Biochemist: The target is the bacterial imidazole glycerol phosphate synthase subunit HisH.

Target sequence: MIAILDFGMGNIQSIRNMFKKAGIESIITSNIDEIKAADKYLLPGVGSFDYGMINLKKSSFFKTLKEEVLENKKPILGICLGMQLLTNSSEEGVEKGLGWIDAKTIKFNLEDKSLAVPHMGWNKVNPVNQNSIFKNLEENRFYFVHSYHVVCNNEENILGTSFYGNEFTCSINKENIYGVQFHPEKSHKFGMQLLKNFGEM

Starting minibinder: DIEELMEKLDIIIEFHDKIVDAFYTLKDKGLLTNKEMSEELEKMLNELNQYIGDLMDTGKPTEEEIKEAIRRLREVLEKFIELVSQ

Predicted starting complex, target first:
């Protein structure tokens, strides 16, 4: 059972619908008992870094989530904003991130000034480890919409890269903690396969 | 009925998926020779994906929003047909 964490941020219904299509059981919840009973977590989010961190820290389940992820090593996948919340900080705001992966989030500074920010559209992903959430994906094309991207301090935490003017990190991993910058829930069959891989892990 | 509208939205998303898949299959094979038209269609596909994704995120699309999604899907399909007919 995957718990899709509800702390007032959007896109959770789309994620649940895609898990349902993939045959993966999931619930949208903020309930501590349901979070303790879950096997894995989905950390969603769209919008501002500061708003996401404030809402997450205010949630009644935040202490429980930290214990289940950090002490009990239950898998968690951060999606879009959720990936960025896993890092230390963001140039978008002033709140400290979770710091679960030693990285920071910075705004795109593109040499090619003809490229728009935000990065929006379908783009190829180059996984570092195909035997991961990218398993069984012959092609790795996903939907992106973001103005900020993660930079890892440790190369071992880079799980995948993409190119938009410059190479950037679009997926991260440390032990049981995963993040993707793209939106699997808006990436059709490729996103569904990635979410299925996470659910079956 | 919200359930009916969500089912219609799912069907619209499935059609959009098929067009996206066909577009990138042809593009990857080098079979799309009109660069300007290809870029225009790619932009239309991205904009529609954002629109239908936002509707799915709300979980409560209106009839008018579904009609608009259908209108945009028709425009995408017409552009795709034009492109592959080159």
């Amino acid at each position: 059972m995957i718990a899709i964490l509800d702390f007032g941020m959007g896109n959770i219904q789309s994620i649940r619908n895609m898990f349902k299509k993939a045959g993966i059981e999931s619930i949208i919840t903020s309930n501590i008992d349901e979070i303790k009973a879950a096997d894995k977590y989905l950390l969603p989010g769209v919008g501002s870094f500061d708003y996401g961190m404030i809402n997450l820290k205010k949630s009644s389940f935040f202490k429980t989530l930290k214990e289940e992820v950090l002490e009990n090593k239950k898998p968690i996948l951060g999606i879009c904003l959720g990936m960025q919340l896993l890092t230390n900080s963001s140039e978008e705001g002033v709140e400290k991130g979770l710091g679960w992966i030693d990285a920071k989030t910075i705004k795109f500074n593109l040499e090619d000034k003809s490229l728009a920010v935000p990065h929006m559209g379908w783009n190829k992903v180059n996984p570092v480890n195909q035997n991961s959430i990218f398993k069984n994906l012959e092609e790795n094309r996903f939907y992106f919409v973001h103005s900020y991207h993660v930079v890892c301090n440790n190369e071992e935490n880079i799980l995948g890269t993409s190119f938009y003017g410059n190479e950037f990190t679009c997926s991260i991993n440390k032990e049981n903690i995963y993040g993707v910058q793209f939106h699997p829930e808006k990436s059709h069959k490729f996103g569904m396969q990635l979410l299925k891989n996470f659910g079956e892990m | 009925d919200i359930e009916e509208l969500m089912e219609k939205l799912d069907i619209i998303i499935e059609f959009h998926d098929k067009i996206v898949d066909a577009f990138y299959t042809l593009k990857d094979k080098g079979l799309l020779t009109n660069k300007e038209m290809s870029e225009e269609l790619e932009k239309m596909l991205n904009e529609l994906n954002q629109y239908i994704g936002d509707l799915m995120d709300t979980g409560k699309p209106t009839e008018e929003e579904i009609k608009e999604a259908i209108r945009r899907l028709r425009e995408v399909l017409e552009k795709f047909i034009e492109l592959v007919s080159q």

Structural biologist: Every structure and outcome here is a computed prediction, with no lab measurement behind it.

Biochemist: The first trial changes the binder's Y to Q at position 24. What happens?

Structural biologist: The modelled interface deteriorates sharply. In the parent, Y24 sits on the first helix and rests against the target's W122 and R141. The variant has no reliable pose, but glutamine probably cannot replace the broad surface that a ring offers those side chains.

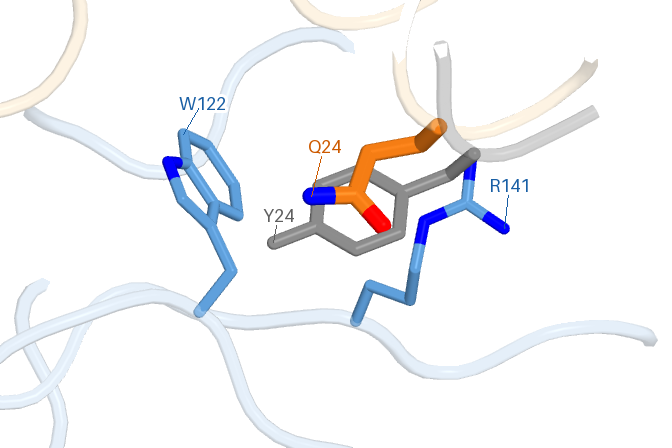
Y to Q at position 24, with the old side chain in gray, the new one in orange, and target residues W122 and R141 in blue. Dashes in these pictures mark polar contacts in a single prediction; only those that persist from model to model count as bonds in the text.

Biochemist: What about V to F at position 20 together with Q to N at position 50?

Structural biologist: The pair comes out behind in the prediction. V20 touches the target's W122, while Q50, on the second helix, hydrogen bonds to its Y143. Phenylalanine may be too bulky or asparagine too short, but the variant's placement is uncertain and the two effects cannot be separated.

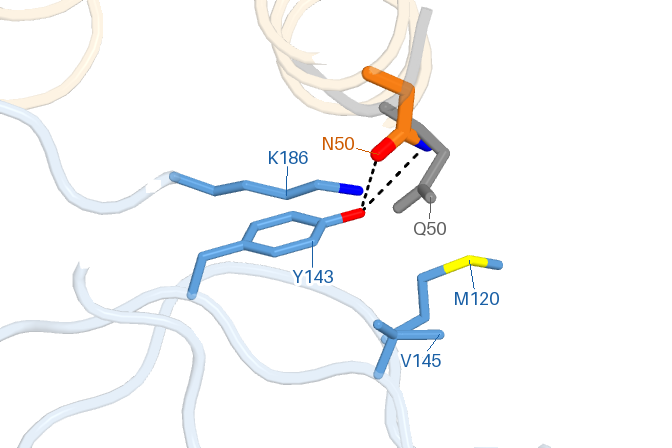
Q to N at position 50, with target residues M120, Y143, V145 and K186.

Biochemist: And Q to S at position 50, alone?

Structural biologist: That is expected to reduce affinity. There is no dependable pose to inspect, though serine plausibly falls short of the target's Y143, which glutamine reaches.

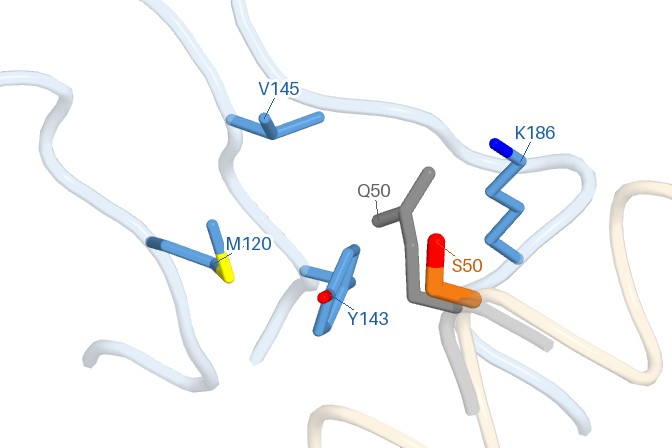
Q to S at position 50, with target residues M120, Y143, V145 and K186.

Biochemist: How does D to S at position 21 fare?

Structural biologist: It comes out about level in the prediction, so the parent stays. D21, on the first helix, forms a salt bridge with the target's K189, which serine hardly reaches. That bridge appears dispensable in this design.

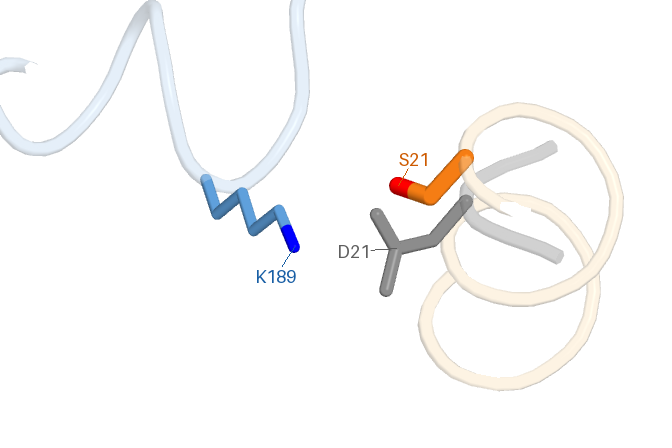
D to S at position 21, beside target residue K189.

Biochemist: What does V to M at position 20 do?

Structural biologist: The modelled interface deteriorates. Methionine is hydrophobic too, but longer and more flexible, so the spot against the target's W122 may prefer compact valine. Its own contacts cannot be read with confidence.

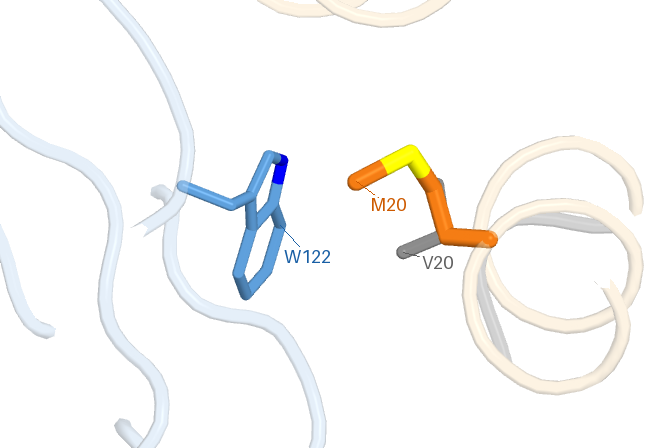
V to M at position 20, beside target residue W122.

Biochemist: And Q to I at position 50?

Structural biologist: It falls behind the parent in the prediction. The pose is unsettled, but isoleucine's side chain cannot hydrogen bond to the target's Y143. Taken with serine, this suggests that both reach and a polar tip matter.

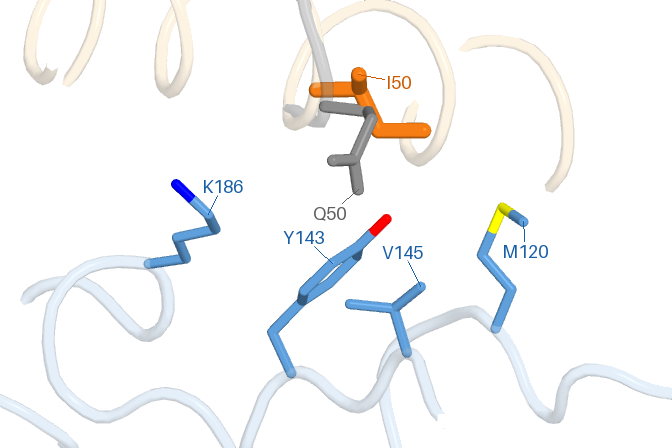
Q to I at position 50, with target residues M120, Y143, V145 and K186.

Biochemist: What comes of H to F at position 16?

Structural biologist: Predicted affinity is essentially unchanged, and the mutation is not kept. H16, on the first helix, lies against the target's H188 and hydrogen bonds to it. Phenylalanine gives up that bond but touches both H188 and W122, while the binder's D54 loses its salt bridge to the target's K186. The gains and losses may cancel.

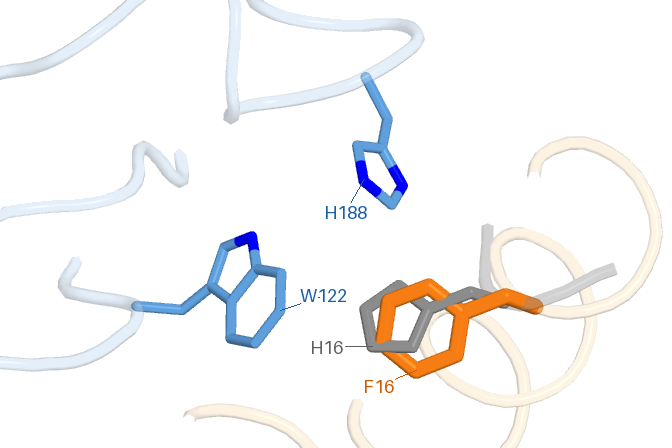
H to F at position 16, with target residues W122 and H188.

Biochemist: Suppose Y to F at position 24 comes with D to M at position 57?

Structural biologist: Together they are expected to reduce affinity greatly. D57, on the second helix, touches the target's N11, hydrogen bonds to S14 and pairs with K186. Methionine lacks the carboxylate suited to that polar patch, and phenylalanine removes the hydroxyl of the binder's Y24. Either loss could matter, and no trustworthy pose settles it.

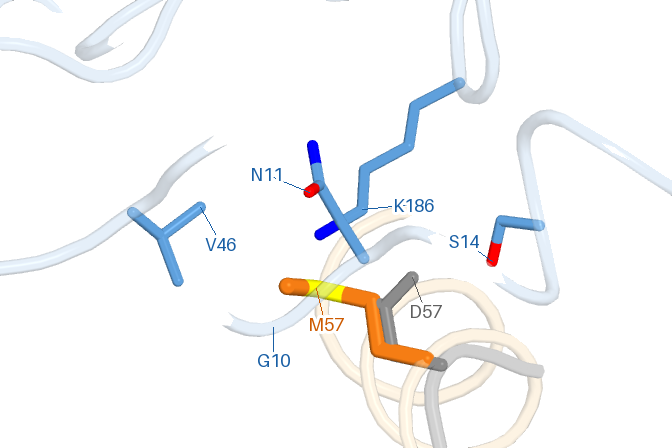
D to M at position 57, with the variant laid onto the parent's pose, near target residues N11, S14 and K186.

Biochemist: What about Y to D at position 24?

Structural biologist: It comes out far behind in the prediction. Aspartate might in principle pair with the target's R141, but no clear binding arrangement emerges. As with glutamine, losing the ring against W122 and R141 is the likely cost.

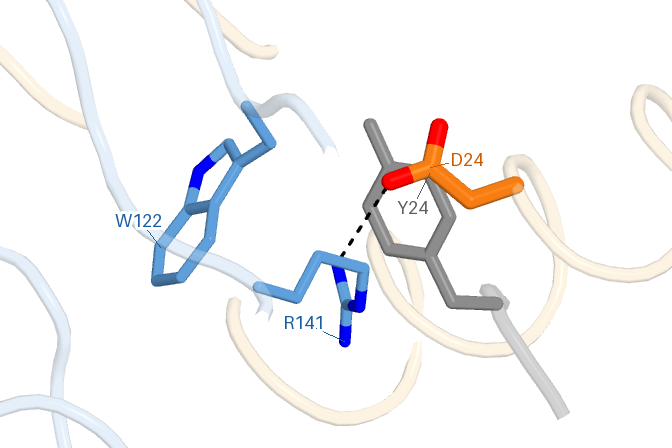
Y to D at position 24, with target residues W122 and R141.

Biochemist: And G to F at position 53?

Structural biologist: The modelled interface improves greatly, and this becomes the parent. Glycine, on the second helix, only grazes the target's S14 and K186. Phenylalanine lies against K186 and H188, and its backbone hydrogen bonds to S14. The binder's D57 also gains a bond to the S14 backbone.

Filling that space apparently outweighs the losses: the binder's D54 and D57 give up their salt bridges to K186, and H16 no longer nestles against H188.

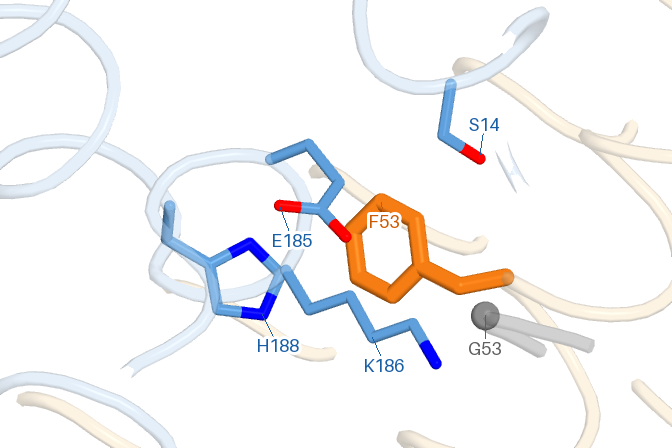
G to F at position 53, with target residues S14, E185, K186 and H188.

Biochemist: On that parent, what follows from Y to L at position 24 plus Q to W at position 50?

Structural biologist: The pair is expected to reduce affinity substantially. The contacts do not readily explain it: leucine still touches the target's W122 and R141, and tryptophan keeps the Y143 hydrogen bond while reaching V145 and K186. The binder's N49 does lose its bond to the K186 backbone, but neither mutation can be singled out.

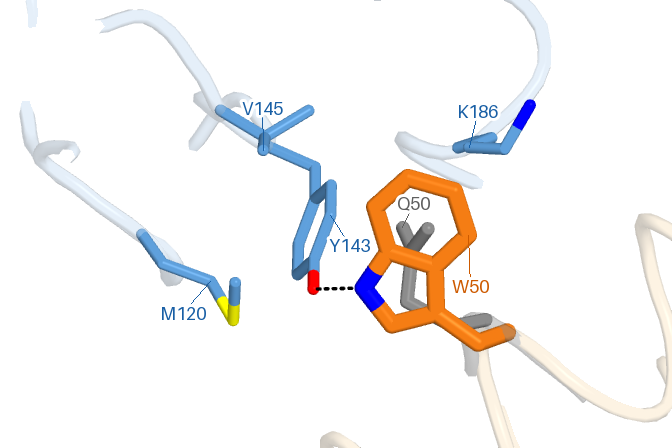
Q to W at position 50, with target residues M120, Y143, V145 and K186.

Biochemist: How about F to R at position 53 with M to S at position 56?

Structural biologist: The modelled interface deteriorates severely. In the parent, F53 covers the target's K186 and H188, and M56, a helical turn along, meets its S14 and N17. Arginine would bring positive charge near K186 and serine would offer less surface, but both explanations are tentative, since the variant cannot be placed reliably.

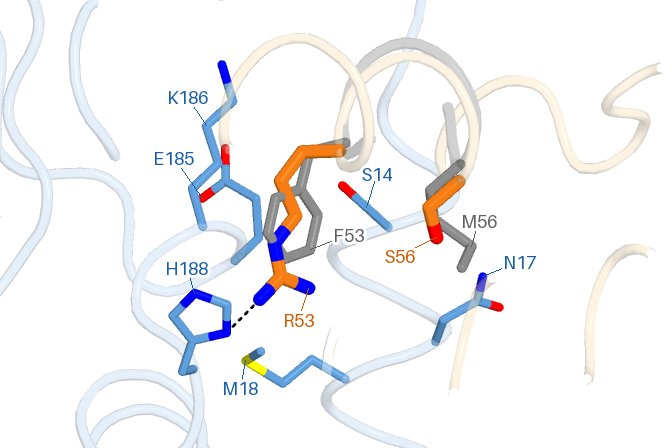
F to R at position 53 and M to S at position 56, with target residues S14, N17, K186 and H188.

Biochemist: What does Q to E at position 50 give?

Structural biologist: It is expected to enhance affinity, and it joins F53 in the parent. Glutamate keeps glutamine's hydrogen bond and contact with the target's Y143, touches M120 and adds a salt bridge to K186. The likely benefit is a negative charge at the same reach, beside a lysine that has lost its earlier acidic partners.

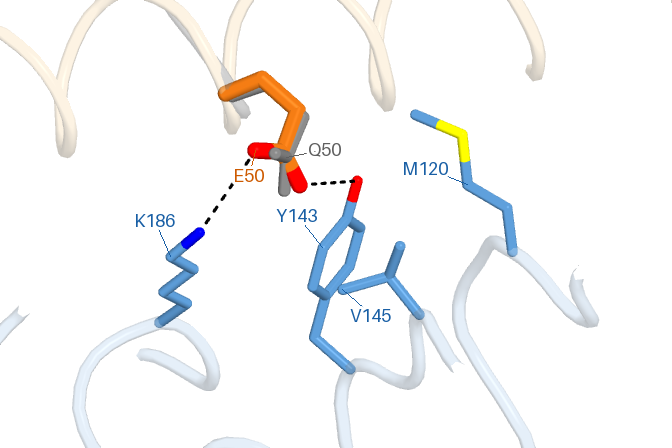
Q to E at position 50, with target residues M120, Y143, V145 and K186.

Biochemist: And M to E at position 56?

Structural biologist: The modelled interface holds about steady, so methionine stays. Glutamate hydrogen bonds to the target's S14 and N17, where methionine simply rests against them. The new bonds may only repay the cost of drawing a charged group out of water.

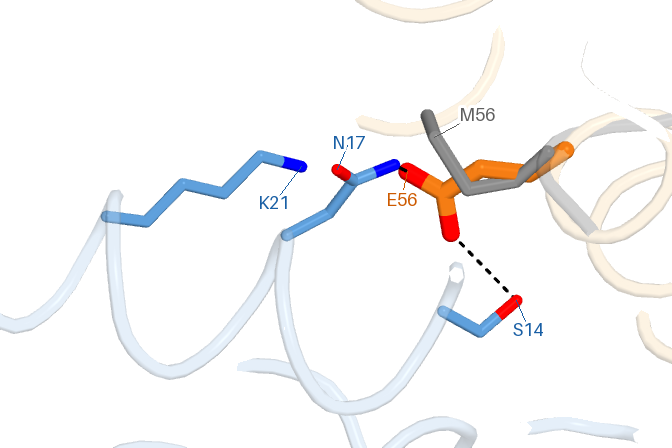
M to E at position 56, with target residues S14, N17 and K21.

Biochemist: What happens with D to M at position 17 and M to F at position 56?

Structural biologist: That variant comes out far behind in the prediction. On the first helix, M17 keeps aspartate's contact with the target's H188 and adds F190, while F56 still meets S14 and N17. However, the binder loses hydrogen bonds from H16 to H188 and from the F53 backbone to S14. The target's R141 also switches its salt bridge from the binder's D21 to D28, which sits near the target's like-charged E139. These shifts may explain the drop, whichever mutation causes them.

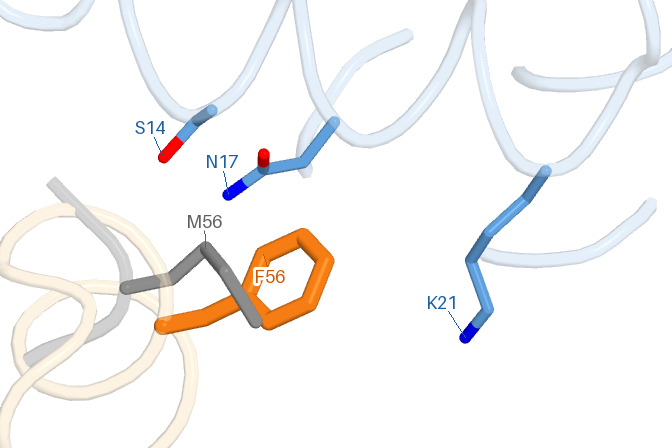
M to F at position 56, with target residues S14, N17 and K21.

Biochemist: And D to E at position 17 with N to V at position 49?

Structural biologist: This pair comes out ahead in the prediction, and both are carried forward. E17 still touches the target's H188 and, being longer, hydrogen bonds to the K189 backbone. On the second helix, V49 gives up asparagine's hydrogen bonds to H188 and the K186 backbone, but keeps the Y143 contact and adds W122. A nonpolar side chain plausibly suits those rings, though either mutation could supply the gain.

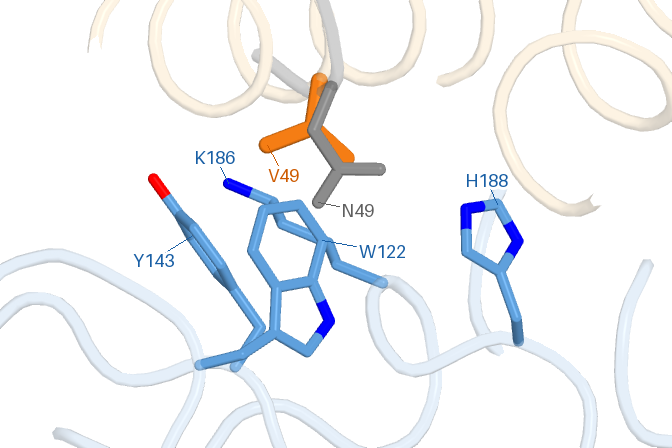
N to V at position 49, with target residues W122, Y143, K186 and H188.

Biochemist: What about E to N at position 17 alongside D to M at position 21?

Structural biologist: The modelled interface deteriorates markedly. The binder's N17 still touches the target's H188 but lacks the bond to the K189 backbone. M21 merely leans on K189, whereas D21 in this parent pairs with both R141 and K189. Removing two negative charges beside that basic patch is a plausible cause.

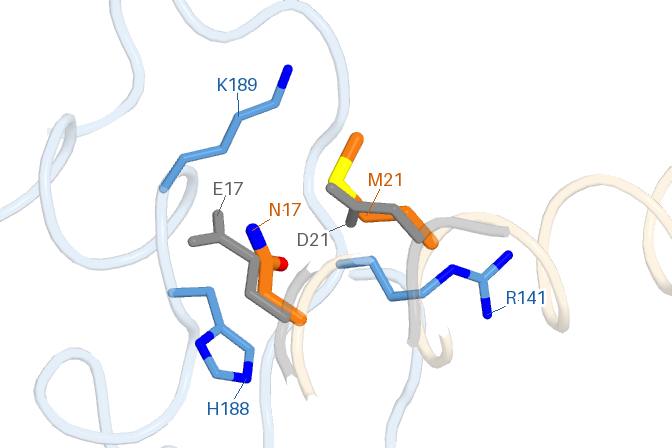
E to N at position 17 and D to M at position 21, with target residues R141, H188 and K189.

Biochemist: And D to K at position 21, alone?

Structural biologist: It is expected to reduce affinity sharply. Both of that position's salt bridges disappear, and lysine puts a positive charge next to the target's K189. Since serine is tolerated in the starting design, repulsion may matter more than the missing bridges, although the parents differ.

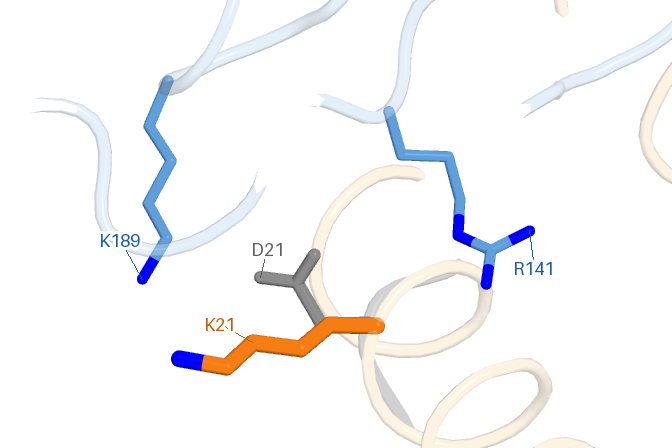
D to K at position 21, with target residues R141 and K189.

Biochemist: Which design stands best overall?

Structural biologist: The one combining G to F at position 53, Q to E at position 50, D to E at position 17 and N to V at position 49. It comes out far ahead of the start in the prediction, with a confidently modelled interface.

Final sequence: DIEELMEKLDIIIEFHEKIVDAFYTLKDKGLLTNKEMSEELEKMLNELVEYIFDLMDTGKPTEEEIKEAIRRLREVLEKFIELVSQ

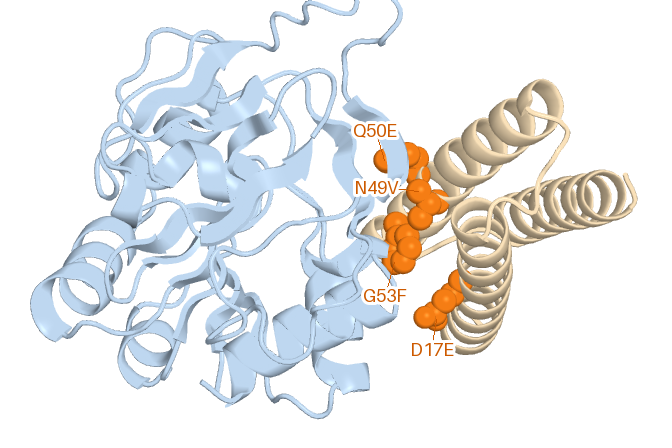
The whole final complex, with the target in pale blue, the binder in pale orange, and side chains that differ from the start as orange spheres.

Biochemist: So what does this target want from a binder?

Structural biologist: The predictions favor phenylalanine at binder position 53, against the target's E185, K186 and H188, and tyrosine at 24, against its W122 and R141. They favor compact valine at 20 beside W122, and glutamate at 50, reaching both Y143 and K186. Glutamate at 17 and valine at 49 are supported as a pair.

The best design also keeps D10 against the target's K21, D21 by its R141 and K189, and D57 by its S14, though D10 is untested and D57 is never changed alone. There seems to be some latitude for phenylalanine at 16, serine at 21 and glutamate at 56.

The predictions argue against glutamine or aspartate at 24, methionine at 20, a short or nonpolar side chain at 50, and positive charge at 21. Arginine at 53 is suspect too, though seen only in a pair. Overall, they favor close nonpolar contact with the target's rings, bordered by acidic side chains that reach its lysines and arginine.